# An antibody Fv against a death-on-curing family toxin

The target is a type II toxin-antitoxin system death-on-curing family toxin from an unclassified Mesorhizobium.

Target sequence: MSEPIWLNSQDIIEINKLVVAEKGENHALVLRDNLDGAVARARQVHAYESQDMLDLAVALMVAVARAHVFEQGNKRTGFIAADVFLKANGYHLTEDWDYLASLLIEVVEHRAQEHDLIDALEVFIEPFT

Starting heavy (HC) and light (LC) chains, each numbered sequentially: VH: QVQLVQSGAEVKKPGSSVKVSCKASGYTFSFYHIHWVRQAPGQGLEWMGWIFPFLDLTQYNEKFKGRVTITADKSTSTAYMELSSLRSEDTAVYYCAREQRTLAYWGQGTTVTVSS VL: DIQMTQSPSSLSASVGDRVTITCKASQNIGKKLAWYQQKPGKAPKSLISSANRLVSGVPSRFSGSGSGTDFTLTISSLQPEDFATYFCQQGWSRPLTFGQGTKVEIK

Predicted complex (target, then binder):
């Protein structure tokens, strides 16, 4: 019933900064106008499609990964954004980027569907309390 | 290499406060919950609360009823736990721990002794 | 609060023995159960998550089972380094709560 805790564009920028710093990569926002749209995707899904937290998290993940708004780390930023969103909302993923990276890549590149990622993640999502 | 290093032991008088630090390294501090757990001498473990540094979200064990404050400084990758209005029964080892599935990574512990 | 009750509170065993420790929750917690090992003067160490999932780097002689309210930690062949106190912990609801501990001692 309660409203999800949402991430905003500045949160995604900060996530990318931290993600690329881990790899010594460059933090640069190169498509600023696309970022607001990508961030809004989960809110749109919540309003018109589904209120399931995993569905919202995957929508955010894929939207950020596909938006190509950063010079580097777009897919990793998408994954961490979803992870942060879930943790803020009382859930966590039991597996990390290394486990899920290839499936996310397939979805981003349109060789798999978003629901394939949702289905794969269902067994790895657990609520906190 | 995930590592949590805590501040040193403290001796406190009843009614005072203690603030224990927990400096994290080897991972991106902001992305993980940090929990605080204490253990009185010869006793079991007692959960005090947690912080999620990225969004500065906290939750506390009601048992401590406003005596505990958990904070984080993202710029130094350090979490803090402050316990006020100390009593002799607050004598314990205080641990910070990072959650990933379980409390997988623990600090070395900080002994707090409350005596008159 | 969910109470976690361990049995036994202590036991004596020899190297090579099979050791079984049980943990009972005061309500259904699904599989949201972790096991920890603690040696004197040291922080706890994670052994098992989600009732039966071995933490990376933990020896395969450790195993966990159960769901709902009844859970078991088993050490199939006790080693010298396994003499310690063991705690269960529920992750179902806040506050997070721990069992009182089971001390495994040298016989």
């Amino acid at each position: 019933m309660s409203e999800p805790i949402w991430l905003n564009s500045q949160d995604i920028i900060e996530i990318n900064k931290l993600v690329v710093a881990e790899k010594g990569e460059n933090h640069a926002l190169v498509l600023r106008d696309n970022l607001d749209g990508a961030v809004a995707r989960a809110r749109q899904v919540h309003a018109y499609e589904s209120q399931d937290m995993l569905d919202l998290a995957v929508a955010l993940m894929v939207a950020v990964a596909r938006a190509h708004v950063f010079e580097q780390g777009n897919k990793r930023t998408g994954f961490i954004a979803a992870d942060v969103f879930l943790k803020a909302n009382g859930y966590h993923l039991t597996e990390d980027w290394d486990y899920l990276a290839s499936l996310l890549i397939e979805v981003v590149e349109h060789r798999a569907q978003e629901h394939d990622l949702i289905d794969a993640l269902e067994v790895f999502i657990e609520p906190f309390t | 290499q995930v590592q949590l290093v805590q501040s040193g032991a403290e001796v406190k008088k009843p009614g005072s406060s203690v603030k224990v630090s927990c400096k994290a390294s080897g991972y991106t501090f902001s992305f993980y919950h940090i929990h605080w757990v204490r253990q009185a001498p010869g006793q079991g473990l007692e959960w005090m609360g947690w912080i999620f540094p990225f969004l500065d979200l906290t939750q506390y064990n009601e048992k401590f009823k406003g005596r505990v404050t958990i904070t984080a400084d993202k710029s130094t990758s350090t979490a803090y736990m402050e316990l006020s209005s100390l009593r002799s029964e607050d004598t314990a080892v205080y641990y910070c721990a990072r959650e990933q599935r379980t409390l997988a990574y623990w600090g070395q512990g900080t002994t707090v002794t409350v005596s008159s | 609060d969910i109470q976690m009750t361990q049995s036994p509170s202590s036991l004596s065993a020899s190297v090579g023995d099979r050791v079984t420790i049980t943990c009972k929750a005061s309500q259904n917690i699904g599989k949201k159960l972790a096991w920890y090992q603690q040696k004197p003067g040291k922080a706890p160490k994670s052994l098992i998550s989600s009732a039966n999932r071995l933490v990376s780097g933990v020896p395969s002689r450790f195993s966990g089972s159960g769901s709902g309210t009844d859970f078991t930690l088993t050490i199939s062949s006790l080693q010298p380094e396994d003499f310690a106190t063991y705690f269960c912990q529920q992750g179902w609801s806040r506050p997070l709560t721990f069992g009182q501990g089971t001390k495994v001692e040298i016989k």

All structures and outcomes here are computed rather than measured, and real binding may differ.

## The helices and the C-terminal tail

Problem: The starting design is our template. HC F31 packs against target I15, L18, V19, I80 and V84, HC E99 grazes H92 and F128, and HC R101 contacts T94 and pairs with E95. (Residues without HC or LC are the target's.) How does HC F31Q+E99R+R101Y affect complex formation?

Solution: It is predicted to be strongly disfavoured, with no reliable pose. Polar glutamine probably suits that hydrophobic patch poorly, though any of the changes could contribute.

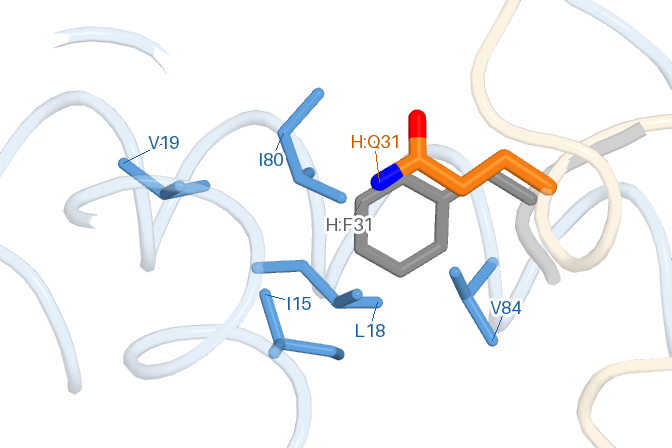
HC F31Q beside I15, L18, V19, I80 and V84, with the old side chain gray, the new orange and the target blue. Each close-up shows one of several predicted models, with close polar atoms joined by dashes; the text counts only contacts that most of the models share.

Problem: LC K32 and LC R53 form salt bridges with E126 and E95, while LC G91 brushes T129. What does LC K32Q+R53H+G91S do to the strength of the complex?

Solution: The model says it strengthens it, making this the template. Both bridges disappear and only LC Q32 faintly touches the target, so the contacts do not explain the gain.

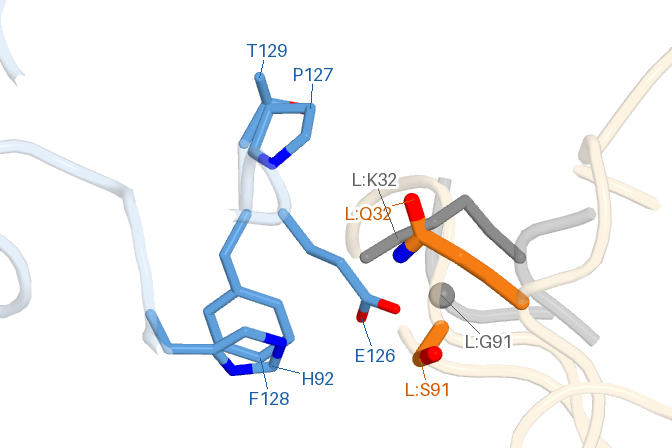
LC K32Q+G91S beside E126, P127, F128 and T129.

Problem: HC T28 touches L18 and hydrogen-bonds to E22, HC S30 skims L18, and HC F52 rests on V84 and K87. True or false: HC T28I+S30H+F52L strengthens binding.

Solution: True, predicted binding improves, and we keep all three. HC I28 packs on L18 and E22, HC H30 on L18, and HC L52 on K87 and A88. Covering hydrophobic L18 may outweigh the lost hydrogen bond.

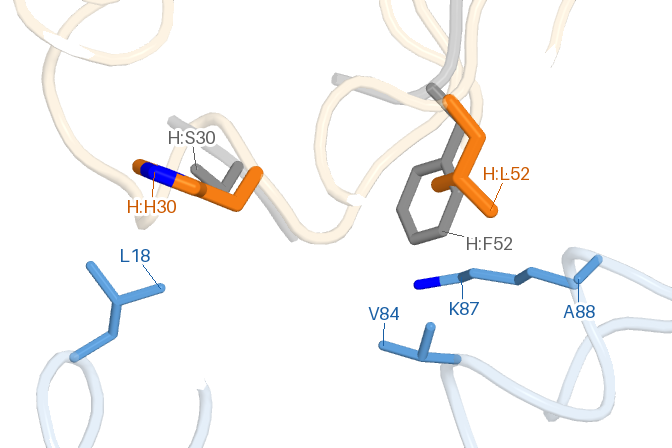
HC F52L+S30H beside L18, V84, K87 and A88.

Problem: HC F31 occupies the hydrophobic patch, HC W50 contacts T129, and HC L52 lies against K87 and A88. Predict the outcome of HC F31Y+W50Y+L52W on complex formation.

Solution: The prediction strongly disfavours it and yields no trustworthy pose. A buried hydroxyl or a bulky tryptophan might crowd the helices.

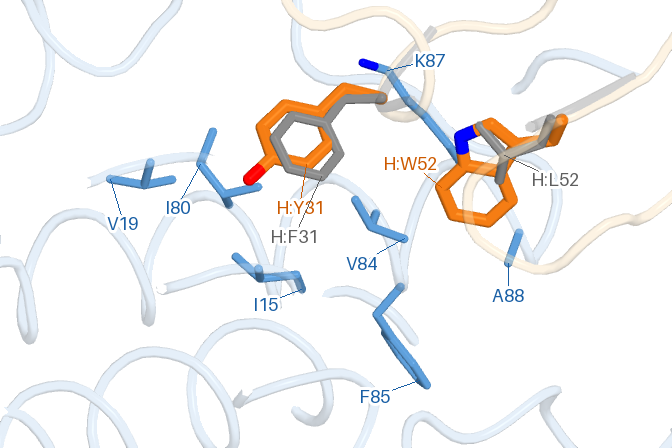
HC F31Y+L52W, overlaid on the template's pose, near I15, I80, V84 and K87.

Problem: HC F31 touches I15, L18, I80 and V84, LC S50 hydrogen-bonds to E126, and LC L96 grazes T129. What does HC F31I + LC S50M+L96D do to the complex's strength?

Solution: It is expected to weaken it greatly. HC I31 misses I15 and L18, LC M50 trades a hydrogen bond for packing, and LC D96 makes no stable contact. Hydrophobicity alone may not suffice at HC 31.

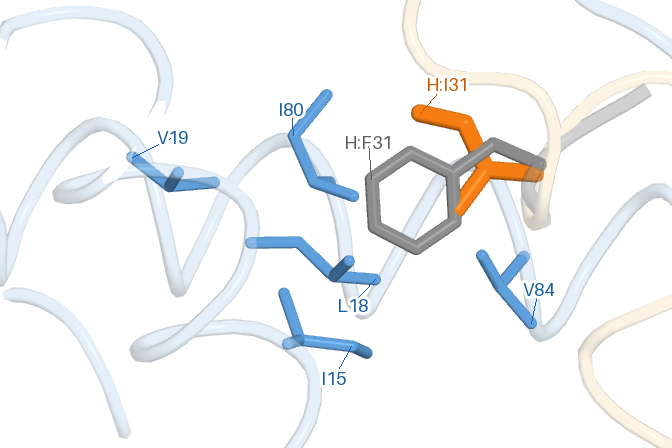
HC F31I beside I15, L18, V19, I80 and V84.

Problem: HC F54 spreads across D11, E14, I15, L18 and V84. True or false: HC F54L strengthens binding.

Solution: True, computed binding improves, and the template is updated. HC L54 retains E14, I15 and V84, while HC F31 gains V19. The smaller side chain may let its neighbour settle deeper.

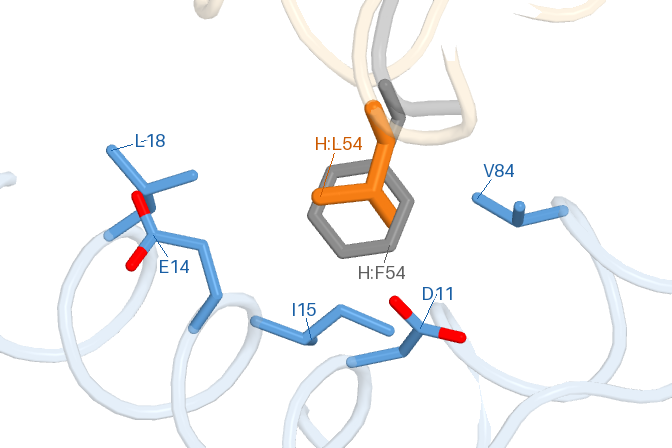
HC F54L beside D11, E14, I15, L18 and V84.

## Around K87 and H92

Problem: HC Y32 only just reaches K87. Predict how HC Y32L affects complex formation.

Solution: It is predicted to be disfavoured. HC L32 packs on K87, but HC F31 and HC H33 lose their hydrogen bonds to that residue. Tyrosine probably helps hold the loop in position.

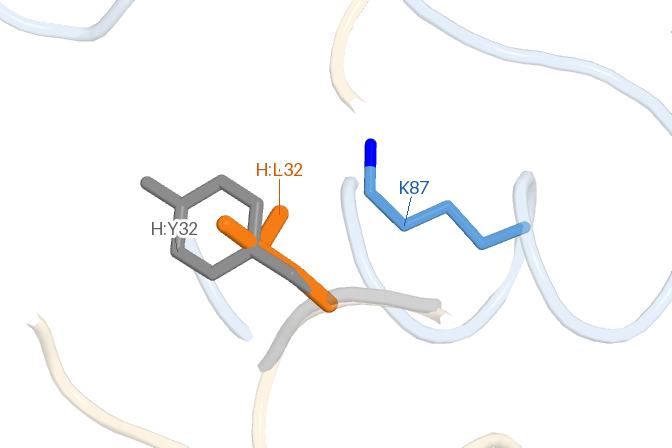
HC Y32L beside K87.

Problem: HC E99 hydrogen-bonds to H92 and touches F128, HC R101 rests on T94, and LC R94 hydrogen-bonds to T129's backbone. What does HC E99L+R101Q + LC R94Y do to the complex's strength?

Solution: Nothing notable is predicted, so the template stays. Both HC positions lose contact, while LC Y94 packs on F128 and T129, perhaps compensating.

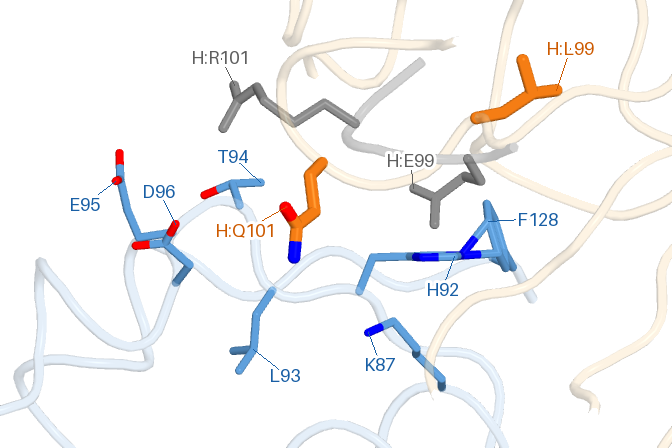
HC R101Q+E99L near H92, T94, E95 and F128.

## Both ends of the interface

Problem: HC I28 covers L18 and E22, while LC Q32 and LC R94 hydrogen-bond to the backbones of P127 and T129. True or false: HC I28A + LC Q32R+R94Y strengthens binding.

Solution: False; predicted binding gets much weaker. HC A28 loses contact, LC R32 only packs on P127, and LC Y94 now scarcely reaches the tail. Both ends probably loosen together.

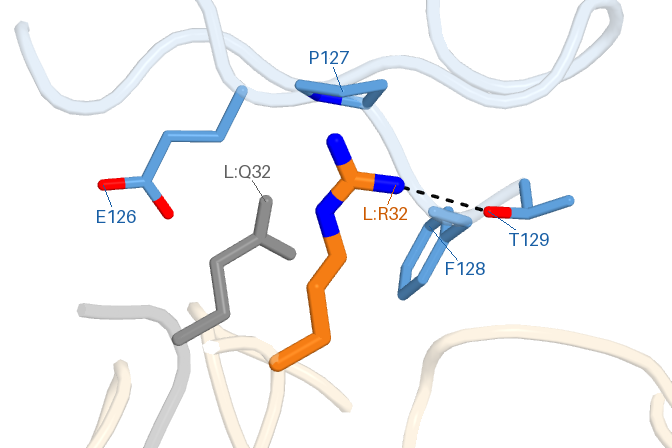
LC Q32R beside E126, P127, F128 and T129.

Problem: HC L54 sits against E14, I15 and V84, and HC L57 against I5 and A88. Predict the outcome of HC L54K+L57W on complex formation.

Solution: It is strongly disfavoured in the model, which finds no convincing pose. Lysine could pair with E14, but its charge may be unwelcome beside I15 and V84, and tryptophan may not fit.

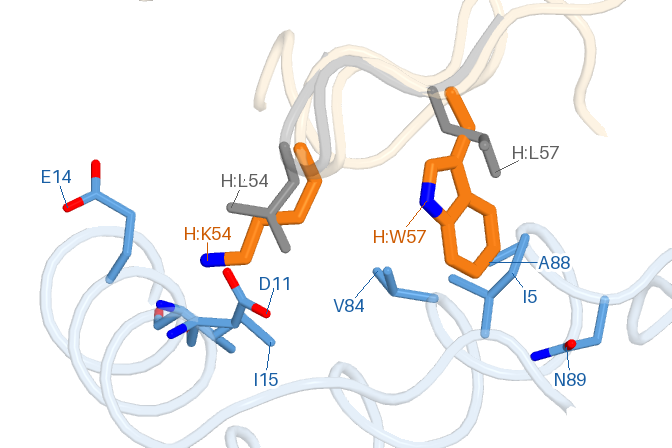
HC L54K+L57W, overlaid on the template's pose, near I5, E14, I15, V84 and A88.

Problem: HC H30 touches L18, and LC Q32 packs and hydrogen-bonds at P127. What does HC H30M + LC Q32W do to the complex's strength?

Solution: It is predicted to strengthen it, and both changes join the template. HC M30 keeps L18, LC W32 covers E126 and P127, and LC S91 gains a backbone hydrogen bond with T129. Aromatic rings pack well against proline, which may help seat the tail.

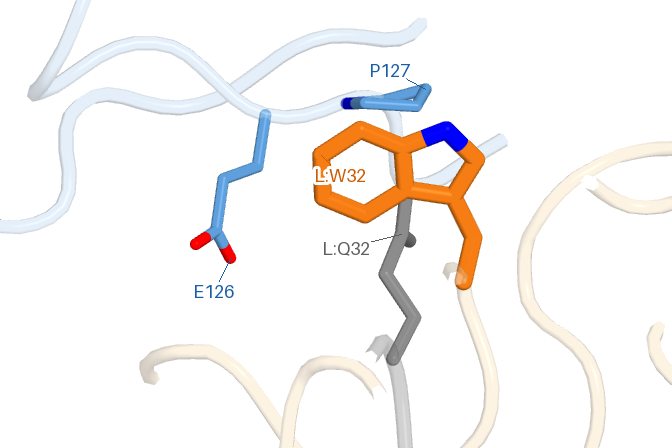
LC Q32W beside E126 and P127.

Problem: HC L52 touches K87 and A88, LC W32 covers E126 and P127, and LC S91 holds F128 and T129. True or false: HC L52F + LC W32A+S91G strengthens binding.

Solution: False; computed binding falls sharply. HC F52 adds V84, but LC A32 loses contact and LC G91 merely brushes the tail. Releasing the tail probably costs more than the helix contact returns.

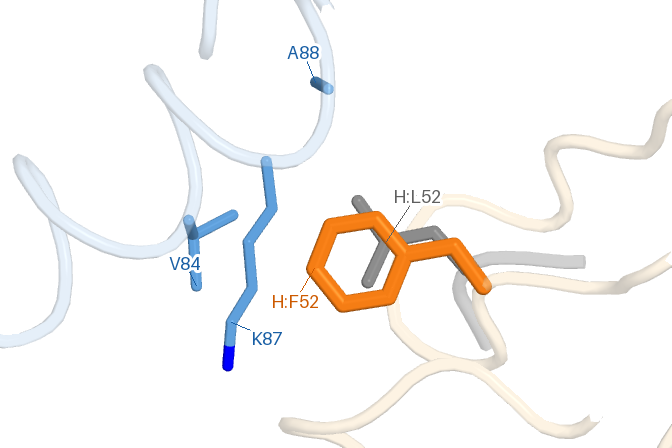
HC L52F beside V84, K87 and A88.

## The strands and neighbouring helices

Problem: HC H33 hydrogen-bonds to K87's backbone, HC E99 contacts H92 and F128, and HC Q100 has no steady partner. Predict how HC H33K+E99Q+Q100D affects complex formation.

Solution: It is predicted to be favoured, giving a new template. HC K33 bridges the backbones of K87 and F128, HC Q99 keeps only F128, and HC D100 and HC R101 bond to H92 through their backbones. This network plausibly secures the loop against the strand.

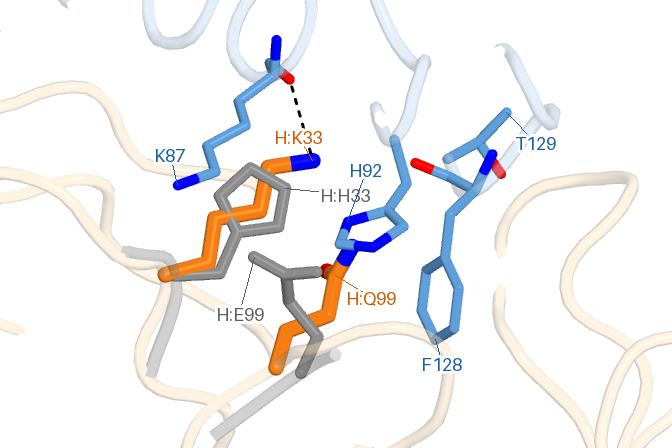
HC H33K+E99Q beside K87, H92, F128 and T129.

Problem: HC Q99 touches F128, LC W32 covers E126 and P127, and LC R94 contacts T129. What does HC Q99E + LC W32R+R94L do to the complex's strength?

Solution: The model says it weakens it. HC E99 and LC L94 still pack, and LC R32 hydrogen-bonds to P127's backbone. However, HC K33's bond to F128 and both backbone bonds to H92 vanish, which likely explains the drop.

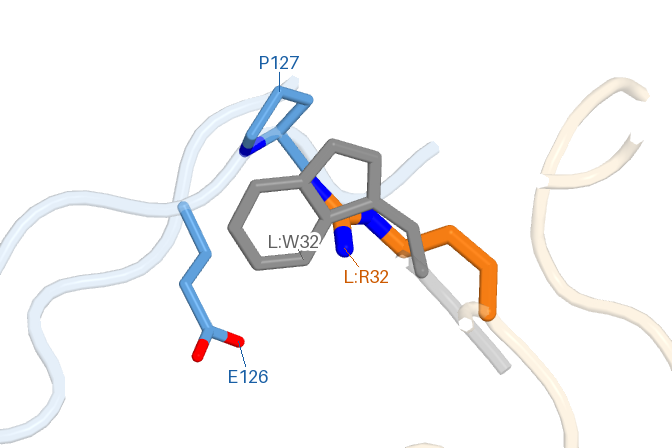
LC W32R beside E126 and P127.

Problem: HC F31 fills the hydrophobic patch, HC L54 touches E14, I15 and V84, and HC R101 contacts H92 and T94 and pairs with E126. True or false: HC F31H+L54F+R101M strengthens binding.

Solution: False; binding is expected to be far weaker. HC H31 retains only I80 from the patch, HC F54 swaps V84 for D11 and L18, and HC M101 loses the salt bridge. HC I28 also lifts away, suggesting a poorer fit along the helix.

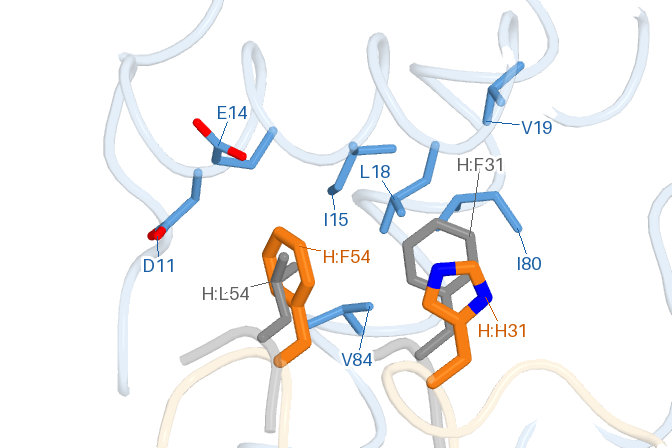
HC F31H+L54F near D11, E14, I15, L18, V19, I80 and V84.

## What the target wants

The best design comes from the HC H33K+E99Q+Q100D step and is predicted to bind far better than the start: VH: QVQLVQSGAEVKKPGSSVKVSCKASGYIFMFYKIHWVRQAPGQGLEWMGWILPLLDLTQYNEKFKGRVTITADKSTSTAYMELSSLRSEDTAVYYCARQDRTLAYWGQGTTVTVSS VL: DIQMTQSPSSLSASVGDRVTITCKASQNIGKWLAWYQQKPGKAPKSLISSANHLVSGVPSRFSGSGSGTDFTLTISSLQPEDFATYFCQQSWSRPLTFGQGTKVEIK

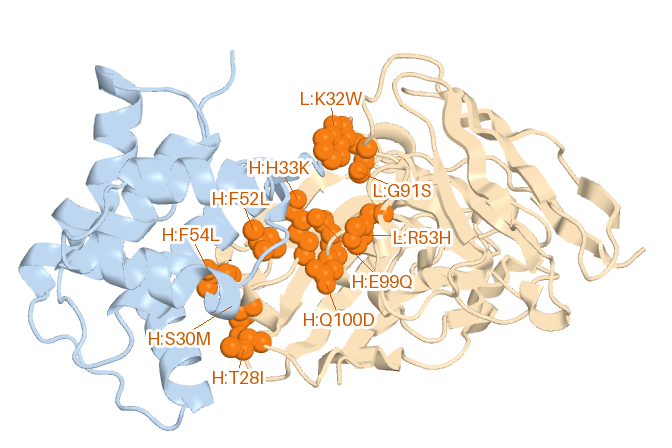
The final complex, with the target pale blue, the binder pale orange and changed side chains as orange spheres.

On the helices, the predictions favour phenylalanine at HC 31 against I15, L18, V19 and I80, flanked by hydrophobic HC I28 and HC M30 and by leucines at HC 52, 54 and 57. Every replacement of HC F31 fares badly, although none is tested alone.

Along the strands and tail, they favour HC K33 bridging K87 and F128, backbone bonds from HC D100 and HC R101 to H92, LC W32 over P127, and LC S91 holding F128 and T129. The starting LC salt bridges appear dispensable.

The predictions argue against leucine at HC 32 and phenylalanine at HC 54. Less certainly, since these changes come in groups, they discourage polar groups in the hydrophobic patch, tryptophan at HC 52 or 57, and shrinking HC I28 or LC W32.